# A minibinder against a Pieridae keratin-associated protein

The target is keratin-associated protein 9-7-like isoform X2 from the butterfly family Pieridae, possibly just one domain of it.

Target sequence: MKKSCTAKCKGNDCRSYCYGSMSTAMAVGFNSTAKVKGDLSSVECFGPFCKSSCNGRACHSKCNAGACLTLSEGAYAISNCHGHKCRSNCTGEFCEAICSGTSCLAECHSKRCTAWCSGIACEAVCKGRRCRIKENQAGKVKANSATNVGEQQFQRISKRTKF

The starting binder, 91 residues long: NEKERKKKIKKLIKRMKKFYKLLPKFYEHMVLSGGPLSKKQAKIRDKNVKEIVKELKELGEYDLAKSLDGVSDTDLAIVLVYDIVEPLEEQ

Predicted complex (target, then binder):
Amino acid sequence: MKKSCTAKCKGNDCRSYCYGSMSTAMAVGFNSTAKVKGDLSSVECFGPFCKSSCNGRACHSKCNAGACLTLSEGAYAISNCHGHKCRSNCTGEFCEAICSGTSCLAECHSKRCTAWCSGIACEAVCKGRRCRIKENQAGKVKANSATNVGEQQFQRISKRTKF
Amino acid sequence: NEKERKKKIKKLIKRMKKFYKLLPKFYEHMVLSGGPLSKKQAKIRDKNVKEIVKELKELGEYDLAKSLDGVSDTDLAIVLVYDIVEPLEEQ
Repeated sequence: MKKSCTAKCKGNDCRSYCYGSMSTAMAVGFNSTAKVKGDLSSVECFGPFCKSSCNGRACHSKCNAGACLTLSEGAYAISNCHGHKCRSNCTGEFCEAICSGTSCLAECHSKRCTAWCSGIACEAVCKGRRCRIKENQAGKVKANSATNVGEQQFQRISKRTKF
Repeated sequence: NEKERKKKIKKLIKRMKKFYKLLPKFYEHMVLSGGPLSKKQAKIRDKNVKEIVKELKELGEYDLAKSLDGVSDTDLAIVLVYDIVEPLEEQ
């Protein structure tokens, strides 16, 4: 089945869901939710406490505004959040979790995943064989990490800030 | 004196939670109009923020009061919850 789908909603607590390869969903509103499932699918939400999630190979999930949450699951999936105390989480081989904002959290799971954060007191966490934490470009506060050059070690991360 | 301080904090938290309940509608207006808060909403926002800042300063919570300085209308809800109410409840 190759049929793609497009969904959008505007309003508080609105929900936008779409399933299929290359599907897109968008939600705009306070506490809104957007979800997609399908390879190469894309999802984005805007609003305080909004949530976006995608499931599929190389899917992209983005959220914007404070305390927003973005999740992605799939090989090469990308999660990217922008906002104060936002959270970005990905699971899948080679996935990437990115956050930008004060006290944001980016967390990735699975082999060779990458986590990266930018912002004062941000935290990047990676869990998986040969996972990486990219350096915070703002240069202010870095997540603690334990990196082993051997191929069999689990990379450790900073637990400096708690939510 | 400590009992009076705790009572004032409790009342302030209740006021902040009541104000918080208005913020989804404020955000909805900005989304639907594509612009700023209405004049009426901005007056309500300004009055509540001013009163909250004043009460925080009277309690000696100058750092918490400063967190409201220059806060955007899209961040106001998050700042109230995580930067002010939560720290006050932990006391």

The site is mostly loops. Target F30, P48 and F49 form a hydrophobic patch, flanked by K10, N12 and V28 on one side and G66, A67, H84 and K85 on the other. The binder meets it with helices 1 and 4. All structures and binding effects here are computed, so experiments could tell a different story.

## Helix 1 near target K10 and N12

Following V31H in the first round, the complex is predicted to be far less stable. Binder V31 rests against target strand residues K10 and V28, whereas the histidine variant cannot be placed reliably. A larger, polar ring probably suits this small nonpolar contact poorly, and valine stays.

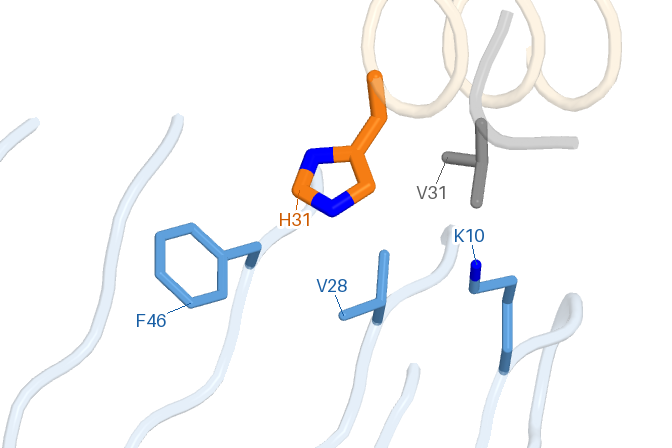
V31H beside target K10, V28 and F46, with the old side chain gray, the new one orange and target residues blue. The close-ups each come from a single predicted structure, whose polar contacts are dashed; the description keeps to bonds found in a majority of the models.

In the K25R variant, predicted binding is about as strong as in the starting design. Either side chain only grazes target N12, so exchanging one long cation for another seems to matter little. The swap is not kept.

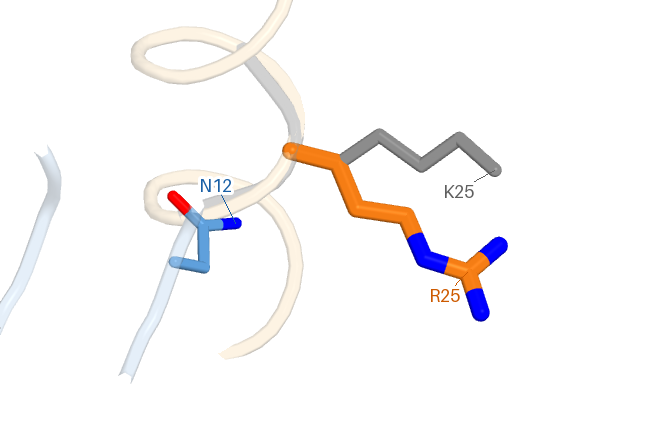
K25R near target N12.

## The hydrophobic patch and its rim

As a variant of the starting design, I78E is a far weaker predicted binder. I78, on binder helix 4, lies against target P48, F49, G66, A67 and H84. Glutamate leaves the binding mode uncertain, plausibly because burying a charge on that largely nonpolar surface is costly, and it is dropped.

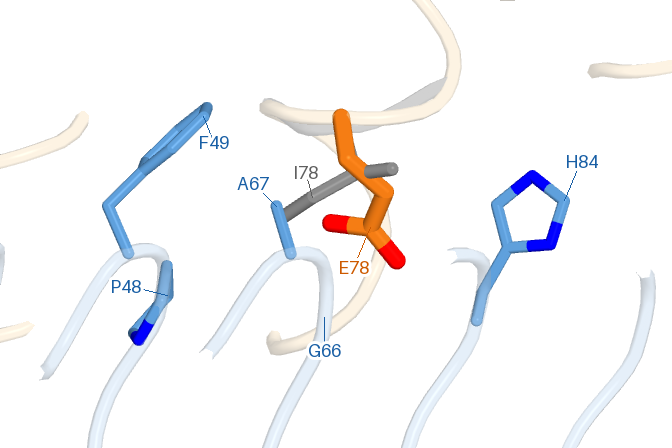
I78E with target P48, F49, G66, A67 and H84.

The next round pairs Y20R with D75Y, and the computed verdict is strongly destabilizing. Binder Y20 contacts target F30 and F49, while D75, in the loop before helix 4, skims target G66. No dependable arrangement emerges for the variant. Lost aromatic packing is a reasonable suspect, but the swaps cannot be separated, and neither is kept.

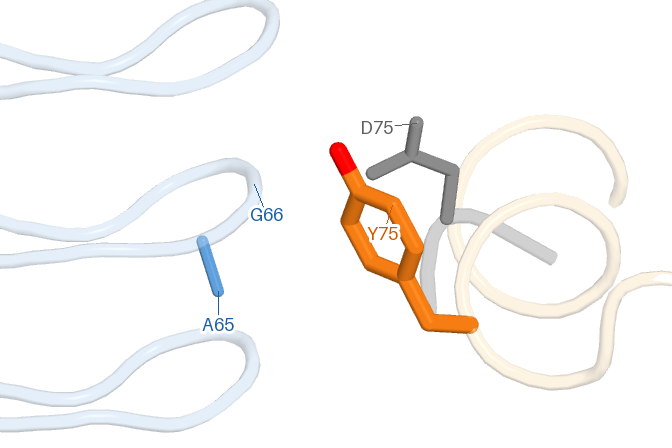
D75Y near target A65 and G66.

Following D83N, the modelled complex is less stable. Binder D83 hydrogen-bonds to target H84, and with asparagine the binder's position becomes uncertain. The two side chains are nearly the same size, which suggests that the negative charge matters beside target H84 and K85. Aspartate stays.

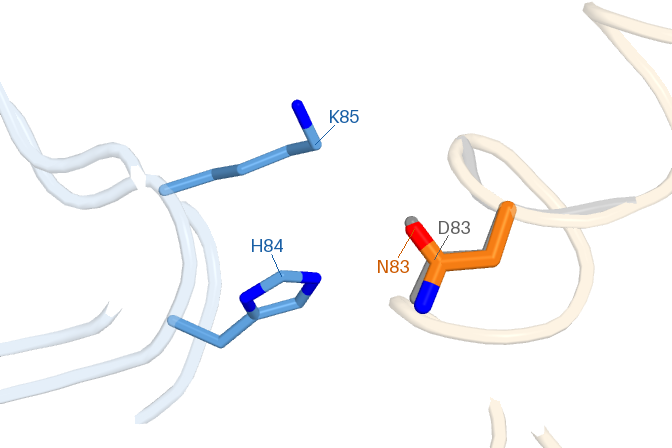
D83N beside target H84 and K85.

In the Y82W variant, binding is expected to be far weaker than in the starting design. Binder Y82 leans on target F49 and K85, but the tryptophan variant finds no convincing fit. The indole may be too bulky, or the hydroxyl may be missed, and the swap is discarded.

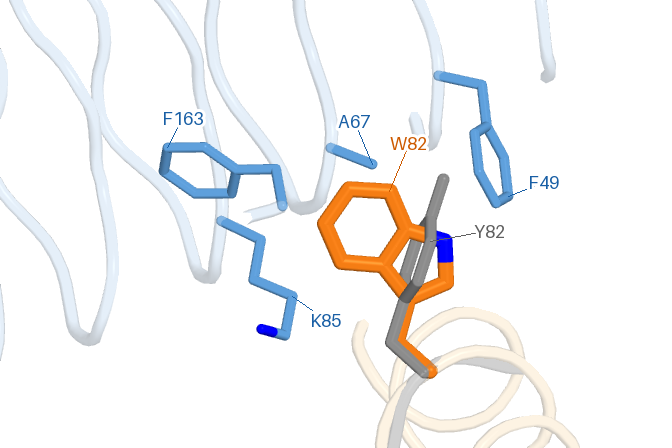
Y82W among target F49, A67, K85 and F163.

With E28K and D75I together, the design is a weaker predicted binder. Binder E28 lies against target N12 and D75 brushes target G66, while the variant's contacts cannot be read with confidence. Both swaps remove an acid, which might be unwelcome at a site bordered by lysines, though either could be responsible. The starting design remains the best design so far.

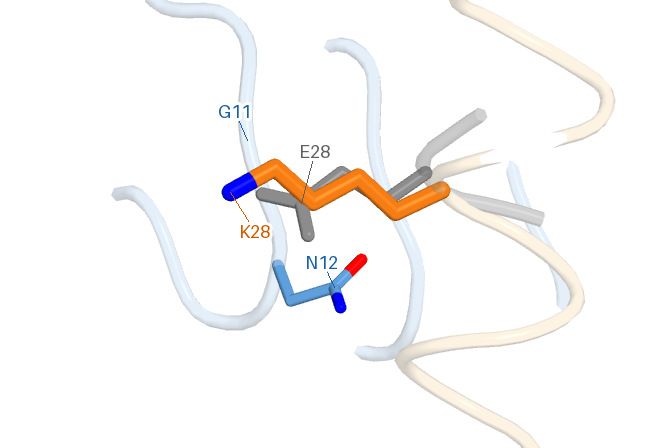
E28K beside target G11 and N12.

For Y27F combined with D75E, the prediction is stabilizing. Binder F27 covers the same target residues as the tyrosine did, G29, F30, G47 and P48, so the hydroxyl looks dispensable. The faint contact from binder position 75 moves from target G66 to G83 and H84. Elsewhere, target R160 gains packing from binder Y82 and a salt bridge with binder E86. Neither swap can take the credit alone, and both are carried forward.

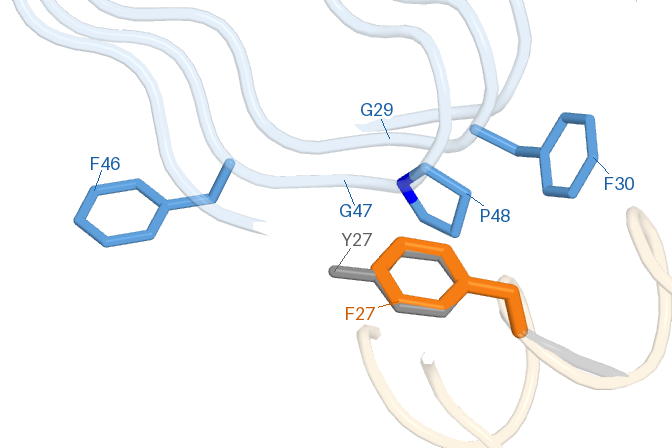
Y27F against target G29, F30, F46, G47 and P48.

## Between target F49 and the C-terminal tail

Following V81D, the complex is computed to be far less stable than with the best design so far. Binder V81 touches R160 and F163 in the target's tail. Aspartate gives these up for a glancing contact with target F49, and binder Y20 loses target F30. A carboxylate probably disturbs this cluster of nonpolar side chains, and valine is retained.

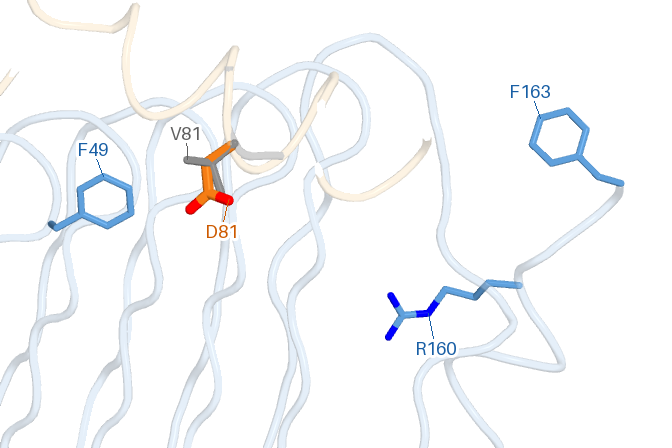
V81D with target F49, R160 and F163.

In the Y20Q variant, predicted binding is far weaker. In the best design so far, binder Y20 nestles among target F30, F49 and F163 and hydrogen-bonds to the backbone of R160 and T161. Glutamine holds no lasting contact, and the binder shifts: its K17 and V81 lose target F163, and its Y82 loses target R160. The tyrosine appears to anchor this whole region, and it stays.

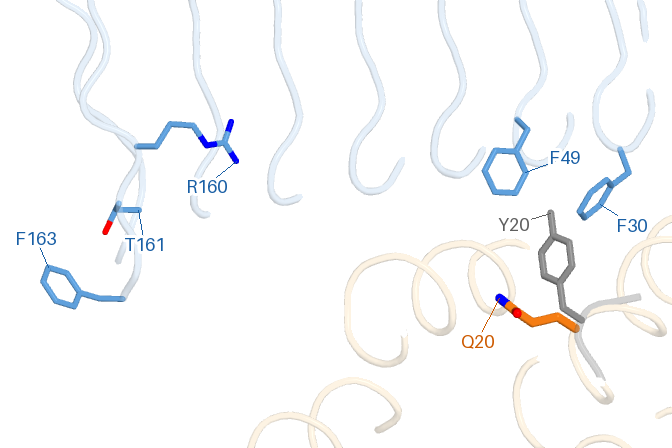
Y20Q with target F30, F49, R160, T161 and F163.

## Helix 1 over target F30 and P48

As a variant of the best design so far, F27L is expected to bind far more weakly. The binder's ring spans target G29, F30, G47 and P48, whereas leucine yields no trustworthy placement. Glycines leave backbone exposed, and a flat ring likely covers it better than a branched chain can. F27 is kept.

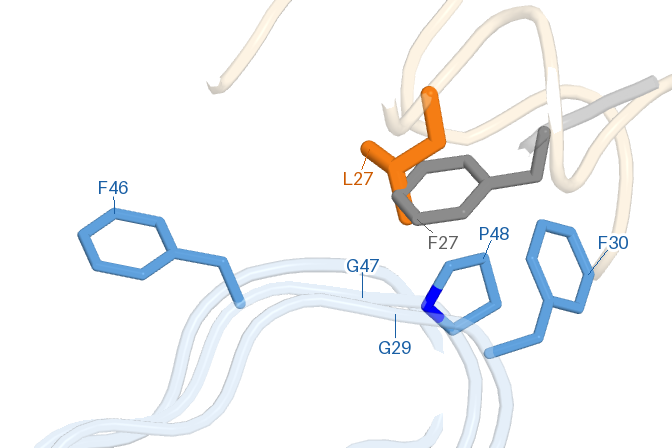
F27L against target G29, F30, F46, G47 and P48.

The round combining F27V and V31F comes out as strongly destabilizing in the prediction. Binder V27 reaches only target F30 and P48. Binder F31 keeps target V28 and picks up G29, F46, G47 and P48, while the contact with target K10 passes to binder L32. A ring one helical turn along apparently cannot stand in for F27, although it may also carry its own cost. Both swaps are dropped.

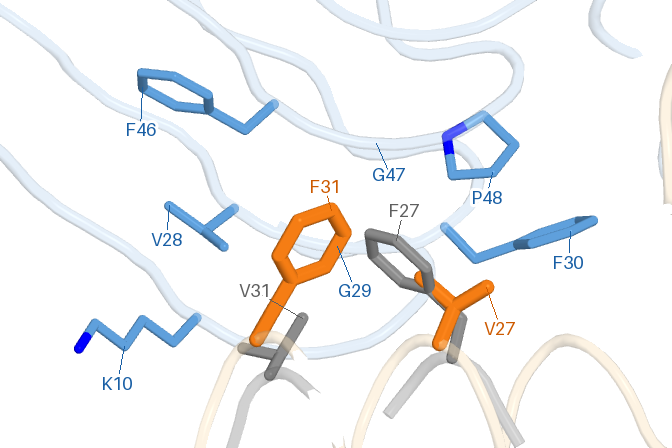
V31F and F27V with target K10, V28, G29, F30, F46, G47 and P48.

## The target's H84 and N12 loops

Following D83Y, the predicted complex is far less stable. The binder aspartate that hydrogen-bonds to target H84 is gone, and no clear binding mode remains. As with asparagine, the lost charge may be to blame, and the ring's bulk could explain the larger penalty. D83 stays.

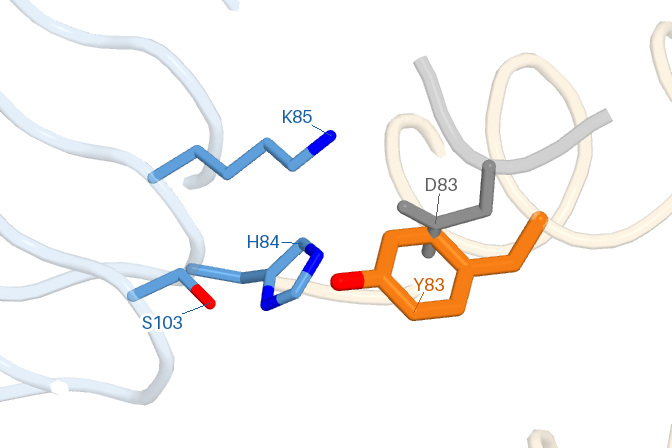
D83Y near target H84, K85 and S103.

In the variant carrying P24I and E75D, modelled binding is far weaker. Binder P24 touches target F30 and makes a backbone hydrogen bond to target N12. Isoleucine keeps only the F30 contact, and binder A77 loses its own contact with F30.

The binder's loop actually gains contacts. Where E75 only skimmed target G83 and H84, D75 lies against H84 and hydrogen-bonds to the backbone of G66 and H84. Binder T74 also engages target A65 and G66, and binder V79 meets H84. The losses may outweigh these gains, but neither swap is isolated, and both are set aside.

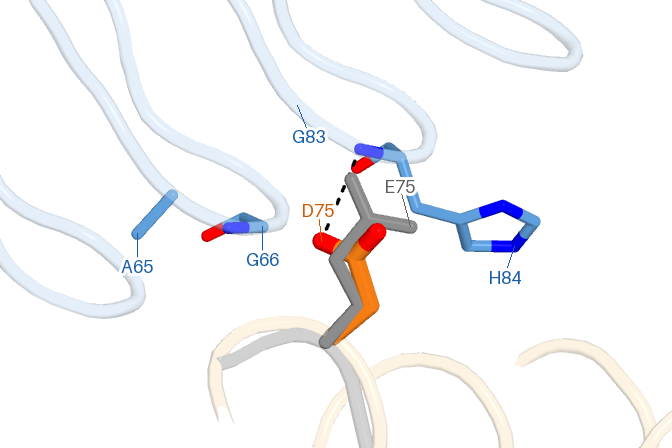
E75D with target A65, G66, G83 and H84.

## The start of helix 4 and the middle of helix 1

As a variant of the best design so far, I78P is a stronger predicted binder. Proline keeps target P48, F49, G66 and A67 but releases H84. Binder E75 now settles against that histidine and hydrogen-bonds to its backbone, and binder Y82 gains target A67, although the salt bridge from binder E86 to target R160 is lost. Unlike glutamate, proline keeps the contact nonpolar, and it is usually comfortable in a helix's first turn. Its compactness may also make room for E75. The swap is carried forward.

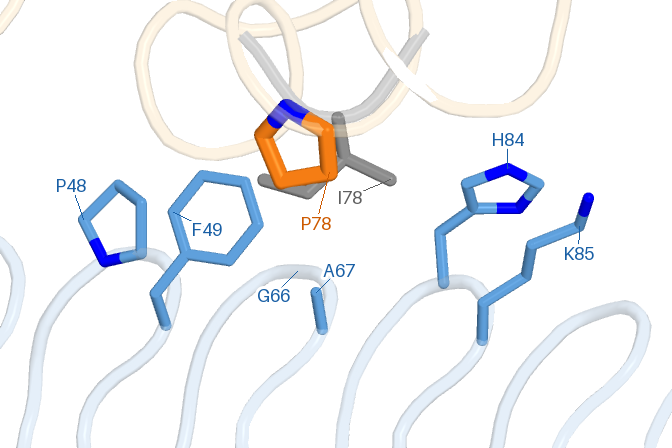
I78P with target P48, F49, G66, A67, H84 and K85.

For P24Q, the computed verdict is stabilizing. Glutamine preserves both the backbone hydrogen bond to target N12 and the packing against target F30, and binder E28 gains a hydrogen bond to the N12 backbone. Removing a mid-helix proline may help helix 1 settle. Isoleucine also removed it, but that double variant lost the N12 bond, so keeping hold of N12 may be part of the difference. Q24 is kept.

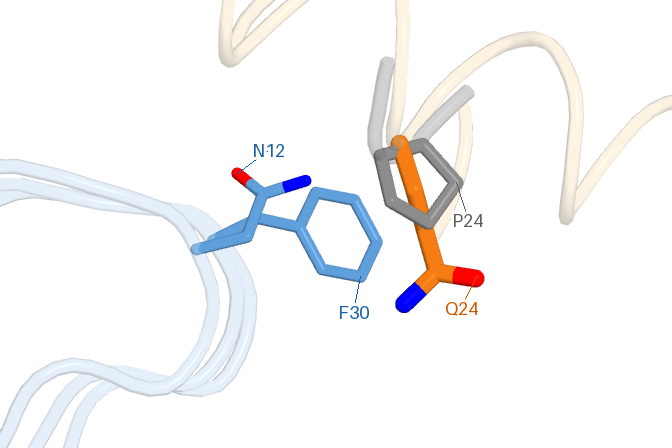
P24Q beside target N12 and F30.

## The whole interface

The best design overall carries P24Q, Y27F, D75E and I78P. It is predicted to bind far better than the starting design, with a confidently modelled interface.

Final sequence: NEKERKKKIKKLIKRMKKFYKLLQKFFEHMVLSGGPLSKKQAKIRDKNVKEIVKELKELGEYDLAKSLDGVSDTELAPVLVYDIVEPLEEQ

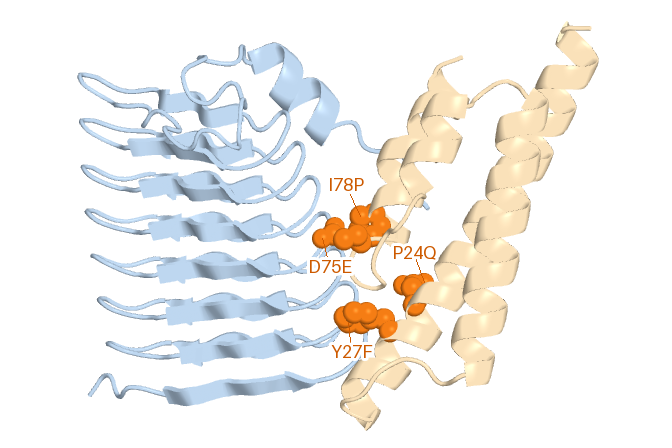
The final complex, with the target pale blue, the binder pale orange and the side chains that differ from the start as orange spheres.

The predictions favor an aromatic, nonpolar center. Binder Y20 sits among target F30, F49 and F163, F27 covers target G29, F30, G47 and P48, and Y82 reaches from target F49 to K85 and R160. Compact nonpolar side chains fill in around these rings: valine at binder positions 31 and 81, and proline at 78.

At the rim, they favor specific polar contacts. Binder Q24 and E28 hold target N12, binder T74 and E75 hydrogen-bond to the backbone of the target's G66 and H84 loops, and binder D83 hydrogen-bonds to target H84 and forms a salt bridge with K85.

They disfavor acids at binder positions 78 and 81, histidine at 31, tryptophan at 82, and giving up either the rings at 20 and 27 or the carboxylate at 83.